The target is the FAD-binding FR-type domain of Na(+)-translocating NADH-quinone reductase subunit F from Klebsiella pneumoniae subsp. pneumoniae.

Target sequence: VKKWECEVISNDNKATFIKELKLRIPEGEVVPFRAGGYIQIECPPHKVAYADFDVPDEYRSDWDKFNLFRYVSEVKEPTLRAYSMANYPEEKGIIMLNVRIATPPPKVPDAPPGIMSSYIWSLKPGDKVTISGPFGEFFAK

Starting antibody Fv, numbered sequentially along each chain: VH: QVQLQQWGAGLLKPSETLSLTCAVYGGSFSNYFVSWIRQPPGKGLEWIGEILYSGYTNYNPSLKSRVTMSVDTSKNQFSLKVSSVTAADTAVYFCARQTRVSRSLDVWGKGTTVTVSS VL: QSVLTQPPSASGTPGQRVSISCSGSSSNIGRHSVWWYQQLPGTAPKLLIFIDNYRPSGVPDRFSGSKSGTSASLAISGLRSEDEADYYCAALVGNGRTRVFGTGTKVTVL

Computed backbone of the complex, before any changes:
Amino acid sequence: VKKWECEVISNDNKATFIKELKLRIPEGEVVPFRAGGYIQIECPPHKVAYADFDVPDEYRSDWDKFNLFRYVSEVKEPTLRAYSMANYPEEKGIIMLNVRIATPPPKVPDAPPGIMSSYIWSLKPGDKVTISGPFGEFFAK
Amino acid sequence: QVQLQQWGAGLLKPSETLSLTCAVYGGSFSNYFVSWIRQPPGKGLEWIGEILYSGYTNYNPSLKSRVTMSVDTSKNQFSLKVSSVTAADTAVYFCARQTRVSRSLDVWGKGTTVTVSS
Amino acid sequence: QSVLTQPPSASGTPGQRVSISCSGSSSNIGRHSVWWYQQLPGTAPKLLIFIDNYRPSGVPDRFSGSKSGTSASLAISGLRSEDEADYYCAALVGNGRTRVFGTGTKVTVL
Repeated sequence: VKKWECEVISNDNKATFIKELKLRIPEGEVVPFRAGGYIQIECPPHKVAYADFDVPDEYRSDWDKFNLFRYVSEVKEPTLRAYSMANYPEEKGIIMLNVRIATPPPKVPDAPPGIMSSYIWSLKPGDKVTISGPFGEFFAK
Repeated sequence: QVQLQQWGAGLLKPSETLSLTCAVYGGSFSNYFVSWIRQPPGKGLEWIGEILYSGYTNYNPSLKSRVTMSVDTSKNQFSLKVSSVTAADTAVYFCARQTRVSRSLDVWGKGTTVTVSS
Repeated sequence: QSVLTQPPSASGTPGQRVSISCSGSSSNIGRHSVWWYQQLPGTAPKLLIFIDNYRPSGVPDRFSGSKSGTSASLAISGLRSEDEADYYCAALVGNGRTRVFGTGTKVTVL
């Protein structure tokens, strides 16, 4: 299992509750792409306010309607989560992920929000993100 | 136990370039933004901008045309340059570390006094 | 011209509660969390509050923050002589790539 420190190129909304995260792989490194392959993202212990997410104005009405900006996500231990890559092998040096914010269900509004999606939604251009992999059936040797 | 130490030229003439350096000691410095903040005598704090370890920058729009920040990762040193200074640039200049996710300015340098003569 | 407005001064006697307001707009406090910084005379600022009301380790619980709409407030309960300092609020602006400080409040302990 190999680890990389990737740089966030962009982290823009693709839809109201989905961000497209683009990561630059370190120069000279290769992350193999295969159908069904995935990577893991690490986050450090952290606290992040949903109020500080970059949510474009065109998407904010639903966030306000569901009072989503009130959330604060706290993670006290380093955490790993798997994400499927959204780009195909032709995308050299860049990993793309589509990340849905995992907010509490409407019927359980006091449940904590999803910790890794909250971390990813807080990422800004220039931030560094640790990934590991690649994983999946083709890479299990 | 993270510490920031600052240095640079303190007395300048109008039109010169202000140049300050901030070094980070005693902790991990990858994935940090470093902000520069200034405080004119007897006045409040003004955020100048920030720079990430990778060299990515964000500047205060009101100062952007005159400000350049850089990083020397081999020395853990962050630099601020402000061109074409005037008396209005007289201030104490601070560097501060931003925490990784909350972006809090949690460790500050002691400040460097910069005076621009008339 | 994004500005966070604070009263220039506030005062109290030891043991009293002092509140400092921070007034912003929809582009800063209205969409972003609030920091507070304490600056003791002759020193660099120190982080006091983040994410509206959270205290870093080592900050006494007599310091508290709140936020409503486009305004925030710092309260100091049980005022002590060592609390005599300048206090600044701060927030991110717009998409969160830039930040702004408040105009500052000098707290005097009578």

Every structure and outcome here is a computational prediction about the binding interface, and none has been measured.

## Design 1: heavy-chain V101G

Would heavy-chain V101G count as an affinity-maturing mutation?

Prediction: Yes, it matures affinity slightly. In CDR-H3, valine rests against target H46, V48 and Y119, whereas glycine only grazes K47 and V48. However, heavy-chain S102 gains a backbone-to-backbone hydrogen bond with target K47, and heavy-chain R103 meets target K124. Glycine's flexibility probably lets the loop settle closer. This becomes the running best.

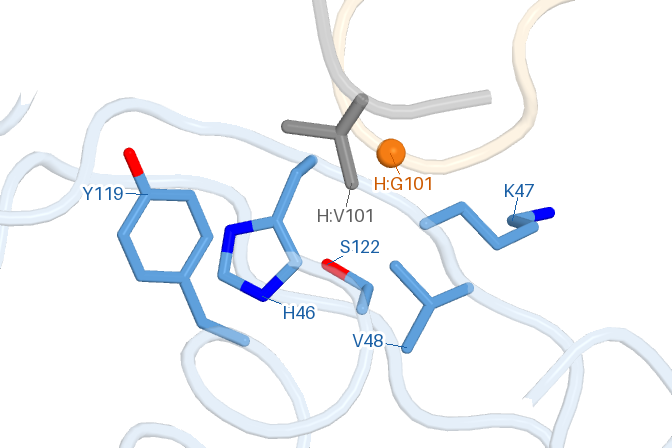
Heavy-chain V101G, with the old side chain gray, the new residue orange, and target H46, K47, V48, Y119 and S122 blue. Only one of the repeated predictions is pictured each time, with dashes for its possible hydrogen bonds; the text goes by what most predictions agree on, which may be fewer bonds.

## Design 2: light-chain H32R

With light-chain H32R, is binding tightened or loosened?

Prediction: Seemingly neither. The CDR-L1 histidine hydrogen-bonds to target D52. Arginine instead bonds to the backbone of target A51, D52 and F53, but brings its positive charge near R60. The extra bonds and the repulsion may offset each other, and histidine stays.

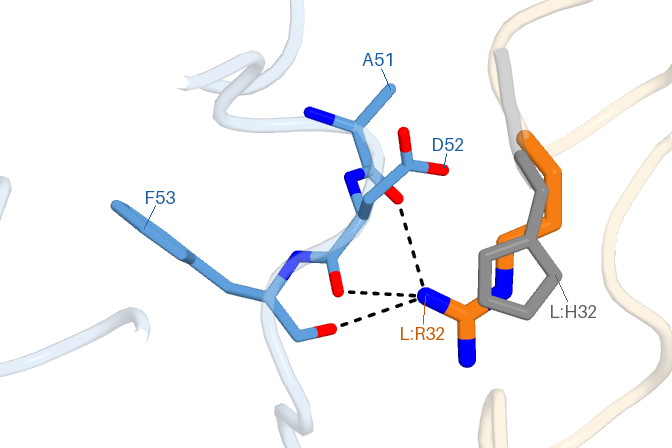
Light-chain H32R beside target A51, D52 and F53.

## Design 3: light-chain S33T

Does light-chain S33T improve binding to the target?

Prediction: No, it's roughly neutral. Threonine preserves both hydrogen bonds that this CDR-L1 serine makes to target D52, one through the backbone. Its extra methyl group brings some packing against D52, apparently worth little, so serine remains.

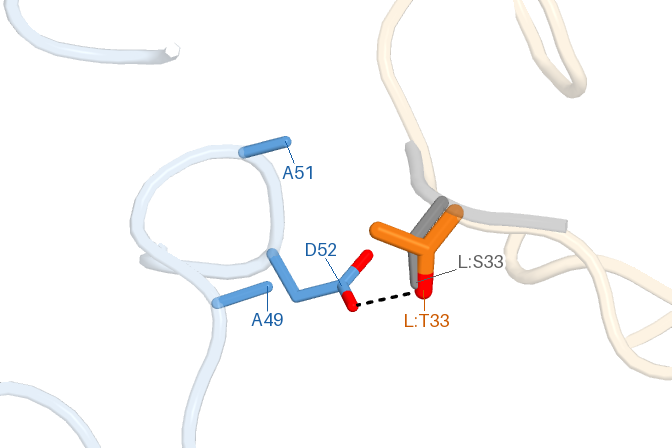
Light-chain S33T with target A49, A51 and D52.

## Design 4: heavy-chain Y56I

Does the heavy-chain Y56I variant retain, exceed or fall short of the binding of the running best?

Prediction: It falls short. Both residues touch target P125 from CDR-H2, but with isoleucine, heavy-chain L52 and S54 lose target G126. New contacts with target E5 and D127 do not compensate. The branched side chain may disturb how the loop lies over G126.

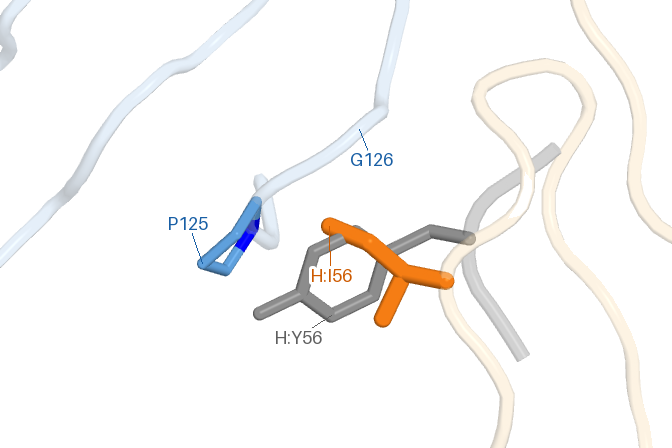
Heavy-chain Y56I near target P125 and G126.

## Design 5: light-chain R31Y

Would light-chain R31Y be considered affinity-maturing?

Prediction: No, it erodes affinity severely. This CDR-L1 arginine forms a salt bridge with target D57, despite lying against the like-charged R60. Tyrosine contacts target R60 and F69 and hydrogen-bonds to D64, but cannot replace the charge pair. Packing on target V48, V72 and G126 also diminishes. The salt bridge is probably the main loss.

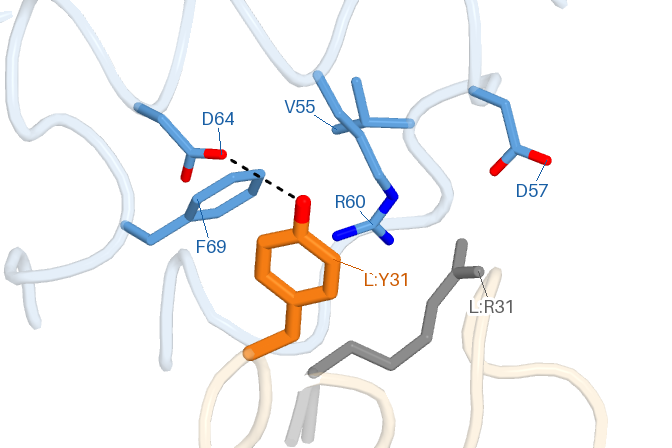
Light-chain R31Y among target V55, D57, R60, D64 and F69.

## Design 6: light-chain R99Y

Does light-chain R99Y tighten or loosen binding?

Prediction: It loosens binding, by the look of it. Neither residue at this CDR-L3 position touches the target consistently, and the heavy chain actually gains contacts with target D127 and S122. The contacts do not explain the decline.

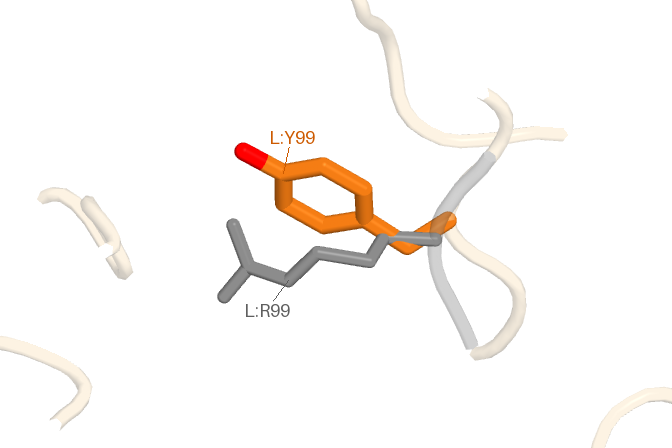
Light-chain R99Y, with no target residue close enough to draw.

## Design 7: heavy-chain R100F

Does heavy-chain R100F improve binding?

Prediction: Yes. The CDR-H3 arginine offers a hydrogen bond to target Y119, while phenylalanine nestles against the rings of P44, H46 and Y119. Light-chain R97 also reaches target P125. The gain may come from this packing, from removing a positive charge near the target's lysines, or both. R100F joins V101G in the running best.

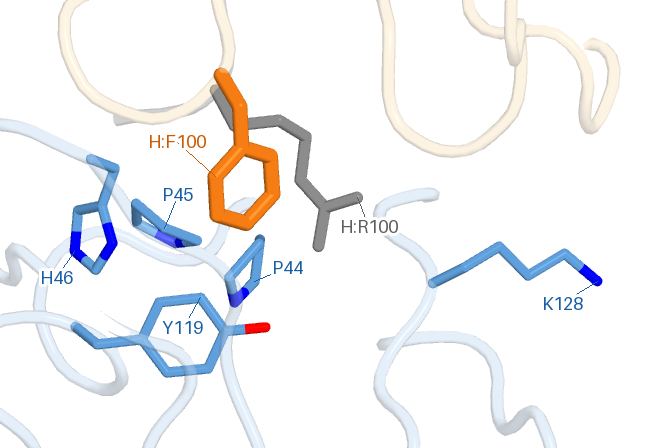
Heavy-chain R100F with target P44, P45, H46, Y119 and K128.

## Design 8: heavy-chain F100L

With heavy-chain F100L, does binding match, exceed or fall short of the running best?

Prediction: It matches. Leucine holds on to target P44 but gives up H46 and Y119. Gains elsewhere, including a salt bridge between heavy-chain E50 and target K124, may make up the difference. Phenylalanine stays.

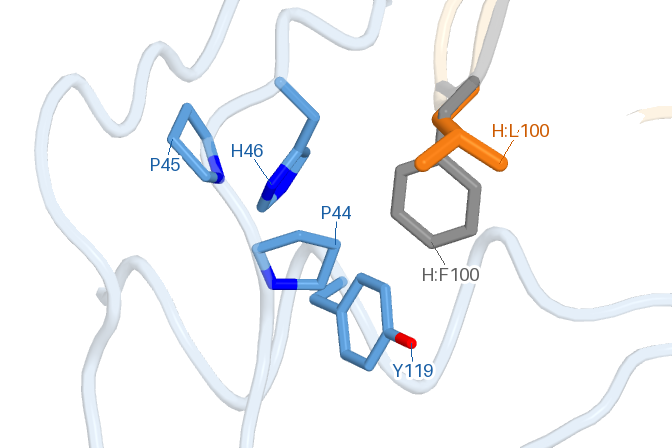
Heavy-chain F100L beside target P44, P45, H46 and Y119.

## Design 9: heavy-chain F100V

Is heavy-chain F100V an affinity-maturing mutation?

Prediction: No, affinity stays flat. Although smaller, valine still reaches target P44, H46 and Y119, suggesting that an aromatic ring is dispensable here. Other contacts shuffle, with heavy-chain L52 moving from target G126 to K128, and the running best is unchanged.

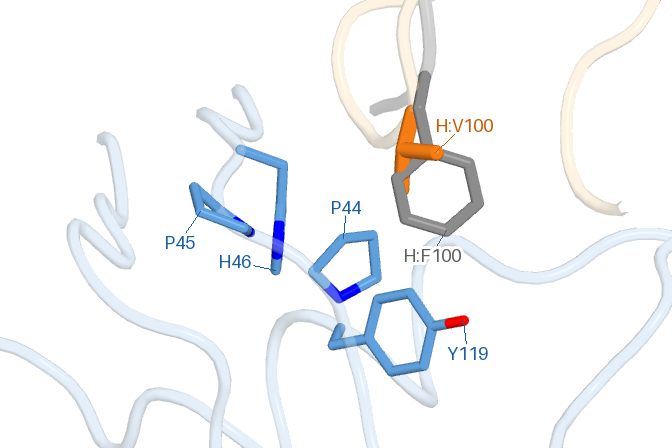
Heavy-chain F100V near target P44, P45, H46 and Y119.

## Design 10: heavy-chain S102Q

With heavy-chain S102Q, is binding tightened or loosened?

Prediction: Loosened, it appears. The backbone hydrogen bond to target K47 survives, but heavy-chain R103 leaves target K124 and light-chain I51 loses target V48. New contacts form with target E5, A51 and K128. The picture is mixed, though the longer side chain may shift how CDR-H3 sits.

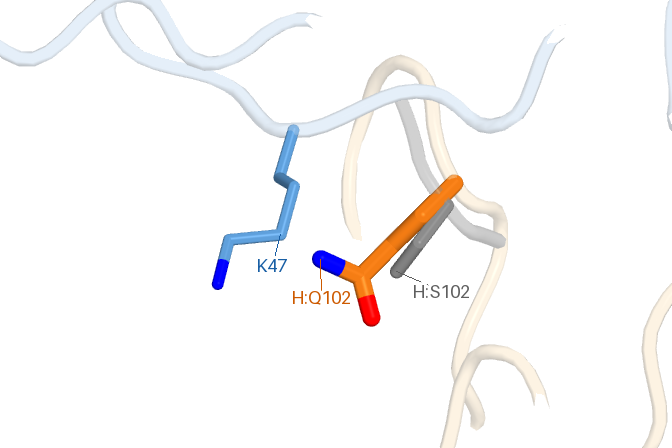
Heavy-chain S102Q beside target K47.

## Design 11: heavy-chain Y56Q

Does heavy-chain Y56Q improve binding to the target?

Prediction: No, it's roughly neutral. Tyrosine now covers target P125 and G126, and glutamine keeps only G126, while heavy-chain S30 picks up target K128. Unlike isoleucine earlier, glutamine costs its neighbours no contacts, which may be why it is tolerated. Tyrosine is kept.

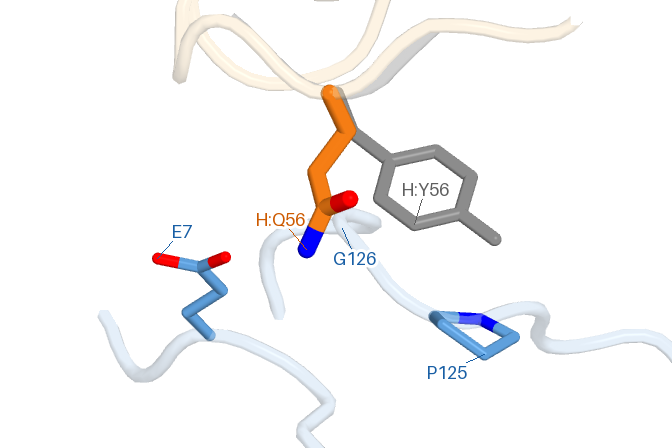
Heavy-chain Y56Q with target E7, P125 and G126.

## Design 12: heavy-chain F100E

Does the heavy-chain F100E variant retain, exceed or fall short of the running best's binding?

Prediction: It retains it. Glutamate loses target H46 but still lies against P44 and Y119, adding a hydrogen bond to the latter. The site apparently accepts a negative side chain as well as hydrophobic ones. Phenylalanine remains in place.

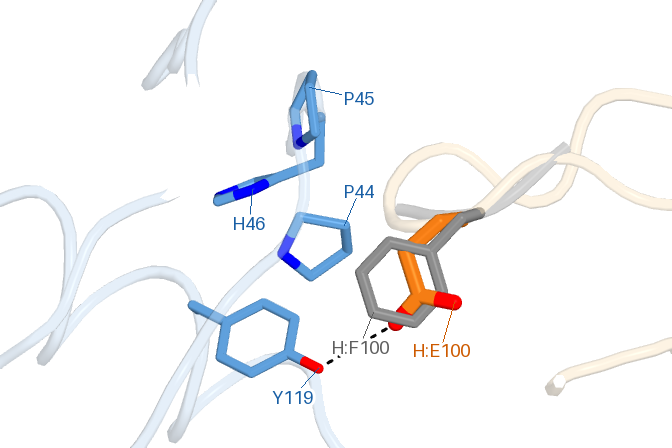
Heavy-chain F100E among target P44, P45, H46 and Y119.

## Design 13: light-chain H32G

Would light-chain H32G mature affinity?

Prediction: No, it erodes affinity. Glycine drops the hydrogen bond to target D52 and merely brushes A51 and D52. Light-chain L92 and R97 also lose their packing on target D52 and P125, respectively. Since arginine is tolerated, this position may need a side chain to fill space or steady the loop.

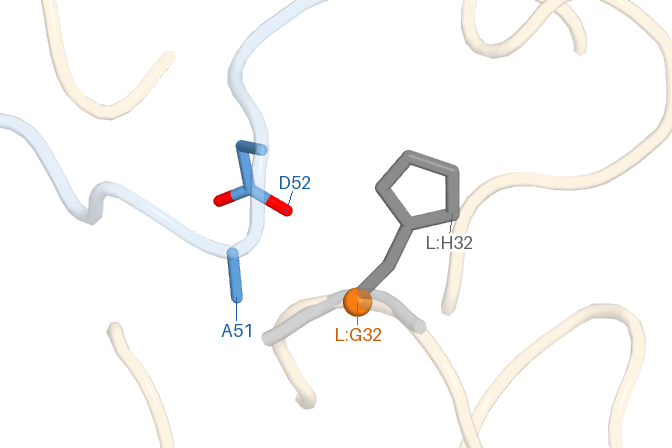
Light-chain H32G near target A51 and D52.

## Design 14: heavy-chain F100H

Is binding tighter or looser with heavy-chain F100H?

Prediction: Looser, by the look of it. Histidine keeps target P44 and loses H46 and Y119. Leucine does the same without penalty, so those losses alone are no explanation. Perhaps histidine pays for shielding a polar ring from water without gaining the hydrogen bond that glutamate makes.

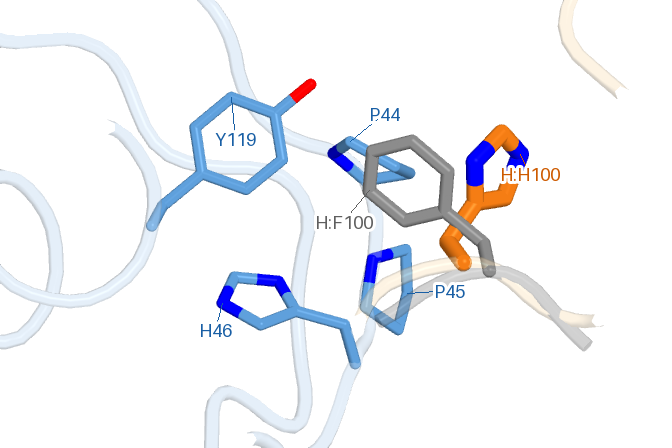
Heavy-chain F100H with target P44, P45, H46 and Y119.

## Design 15: heavy-chain F33H

Does heavy-chain F33H improve binding?

Prediction: Yes. In CDR-H1, phenylalanine hardly reaches target D127, whereas histidine hydrogen-bonds to it, and no other contact changes. A polar ring plausibly makes a better neighbour for a carboxylate than a hydrophobic one does. F33H is carried forward with R100F and V101G.

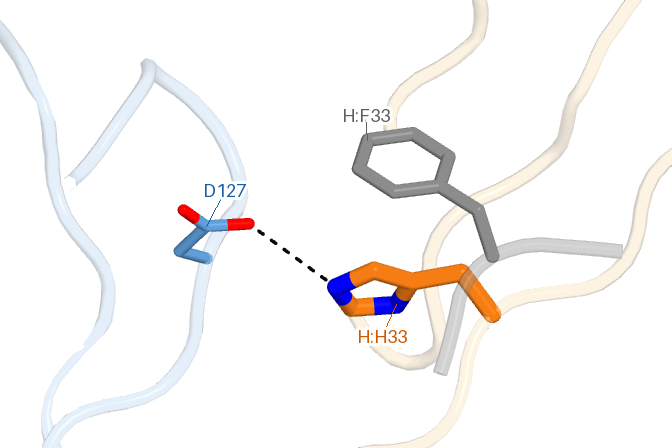
Heavy-chain F33H beside target D127.

## Design 16: light-chain H32R

On this updated running best, does light-chain H32R retain, exceed or fall short of the existing binding?

Prediction: It retains it. This time arginine only skims target A51 through D54, giving up histidine's hydrogen bond to D52. Heavy-chain H33 also loses its bond to target D127, though new heavy-chain contacts with target P44 and E5 may compensate. The mutation is again left out.

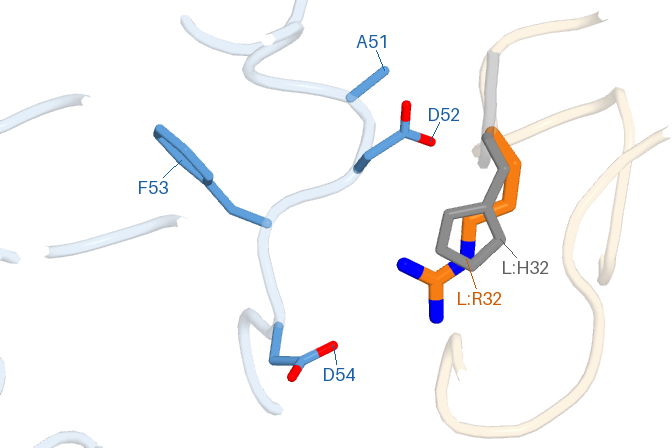
Light-chain H32R alongside target A51, D52, F53 and D54.

## Design 17: light-chain I51A

Would light-chain I51A count as affinity-maturing?

Prediction: No, it erodes affinity sharply. The CDR-L2 isoleucine spans target K47, V48, A49 and V72, while alanine scarcely reaches A49 and V72. Heavy-chain F100 also shifts from target P44 and H46 toward L123 and D127. Isoleucine's hydrophobic bulk seems to anchor the wider interface.

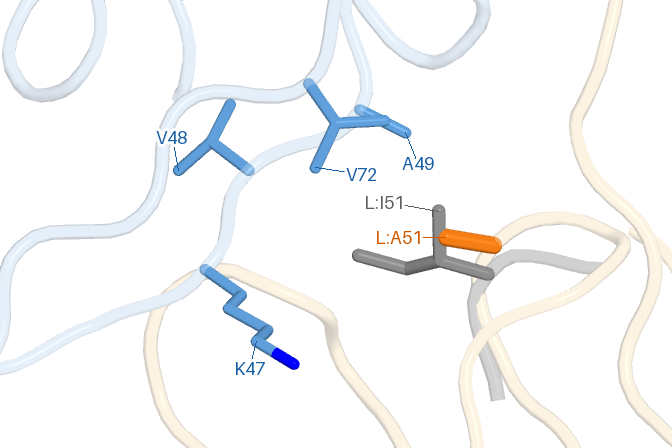
Light-chain I51A with target K47, V48, A49 and V72.

## Design 18: light-chain N95G

With light-chain N95G, is binding tightened or loosened?

Prediction: Seemingly neither. The CDR-L3 asparagine has only glancing contact with target D54 and K124. Glycine gains a backbone hydrogen bond to target K124 just as light-chain G96 loses one, which looks like an even trade. Asparagine stays.

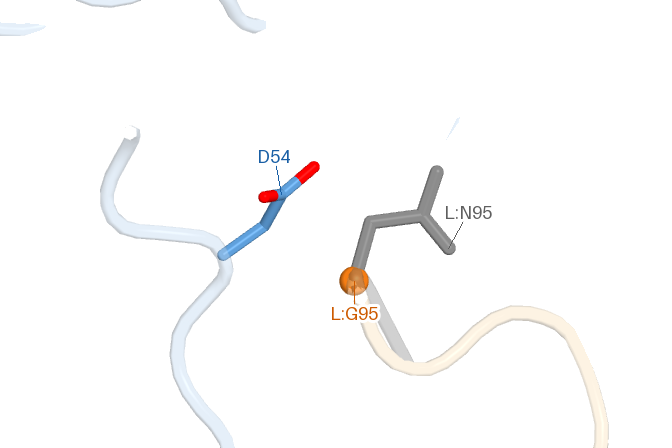
Light-chain N95G near target D54.

## Design 19: heavy-chain N31Y

Does heavy-chain N31Y improve binding to the target?

Prediction: No, it's roughly neutral. Tyrosine keeps this CDR-H1 position against target K128 but loses asparagine's hydrogen bond to that residue's backbone. Heavy-chain H33 loses its bond to target D127, and heavy-chain F100 leaves target H46 and Y119, while heavy-chain F29 gains target P44. The contacts do not readily explain why these losses cost so little. The mutation is not kept.

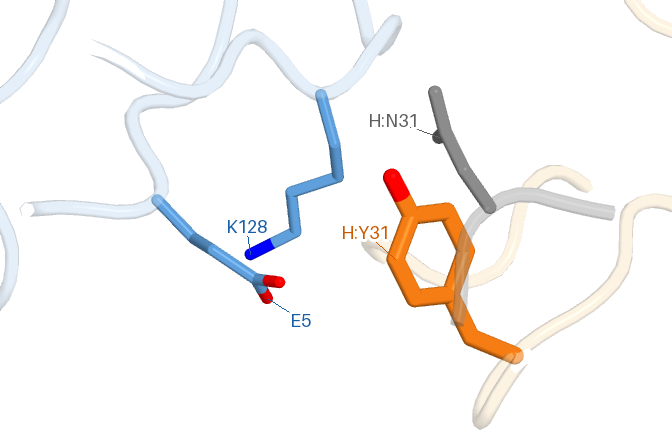
Heavy-chain N31Y near target E5 and K128, with the old binder laid onto the new pose.

## The overall best

Design 15, carrying heavy-chain F33H, R100F and V101G, is the overall best. It is predicted to bind far better than the start, and its interface is modelled with confidence.

Final sequence: VH: QVQLQQWGAGLLKPSETLSLTCAVYGGSFSNYHVSWIRQPPGKGLEWIGEILYSGYTNYNPSLKSRVTMSVDTSKNQFSLKVSSVTAADTAVYFCARQTFGSRSLDVWGKGTTVTVSS VL: QSVLTQPPSASGTPGQRVSISCSGSSSNIGRHSVWWYQQLPGTAPKLLIFIDNYRPSGVPDRFSGSKSGTSASLAISGLRSEDEADYYCAALVGNGRTRVFGTGTKVTVL

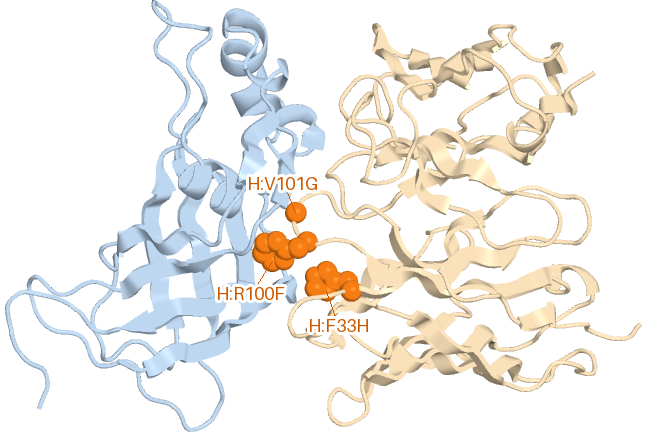
The whole final complex, with the target pale blue, the binder pale orange and the side chains that differ from the start as orange spheres.

## What does this target want?

On the light chain, the predictions most strongly favor a positive side chain at position 31, facing target D57, and hydrophobic bulk at 51, over target K47, V48, A49 and V72. Around target D52, they accept histidine or arginine at light-chain 32 and serine or threonine at 33.

On the heavy chain, they favor histidine at 33 beside target D127 and, slightly, glycine at 101, next to a small serine at 102 whose backbone pairs with target K47. Heavy-chain 100, against target P44, does comparably well with phenylalanine, leucine, valine or glutamate. Heavy-chain 56 accepts tyrosine or glutamine, with CDR-H2 lying over target G126.

The predictions disfavor heavy-chain arginine or histidine at 100, isoleucine at 56 and glutamine at 102, as well as light-chain glycine at 32 and tyrosine at 99. Above all, they argue against light-chain R31Y and I51A, which give up the salt bridge and the hydrophobic patch that appear to carry this interface.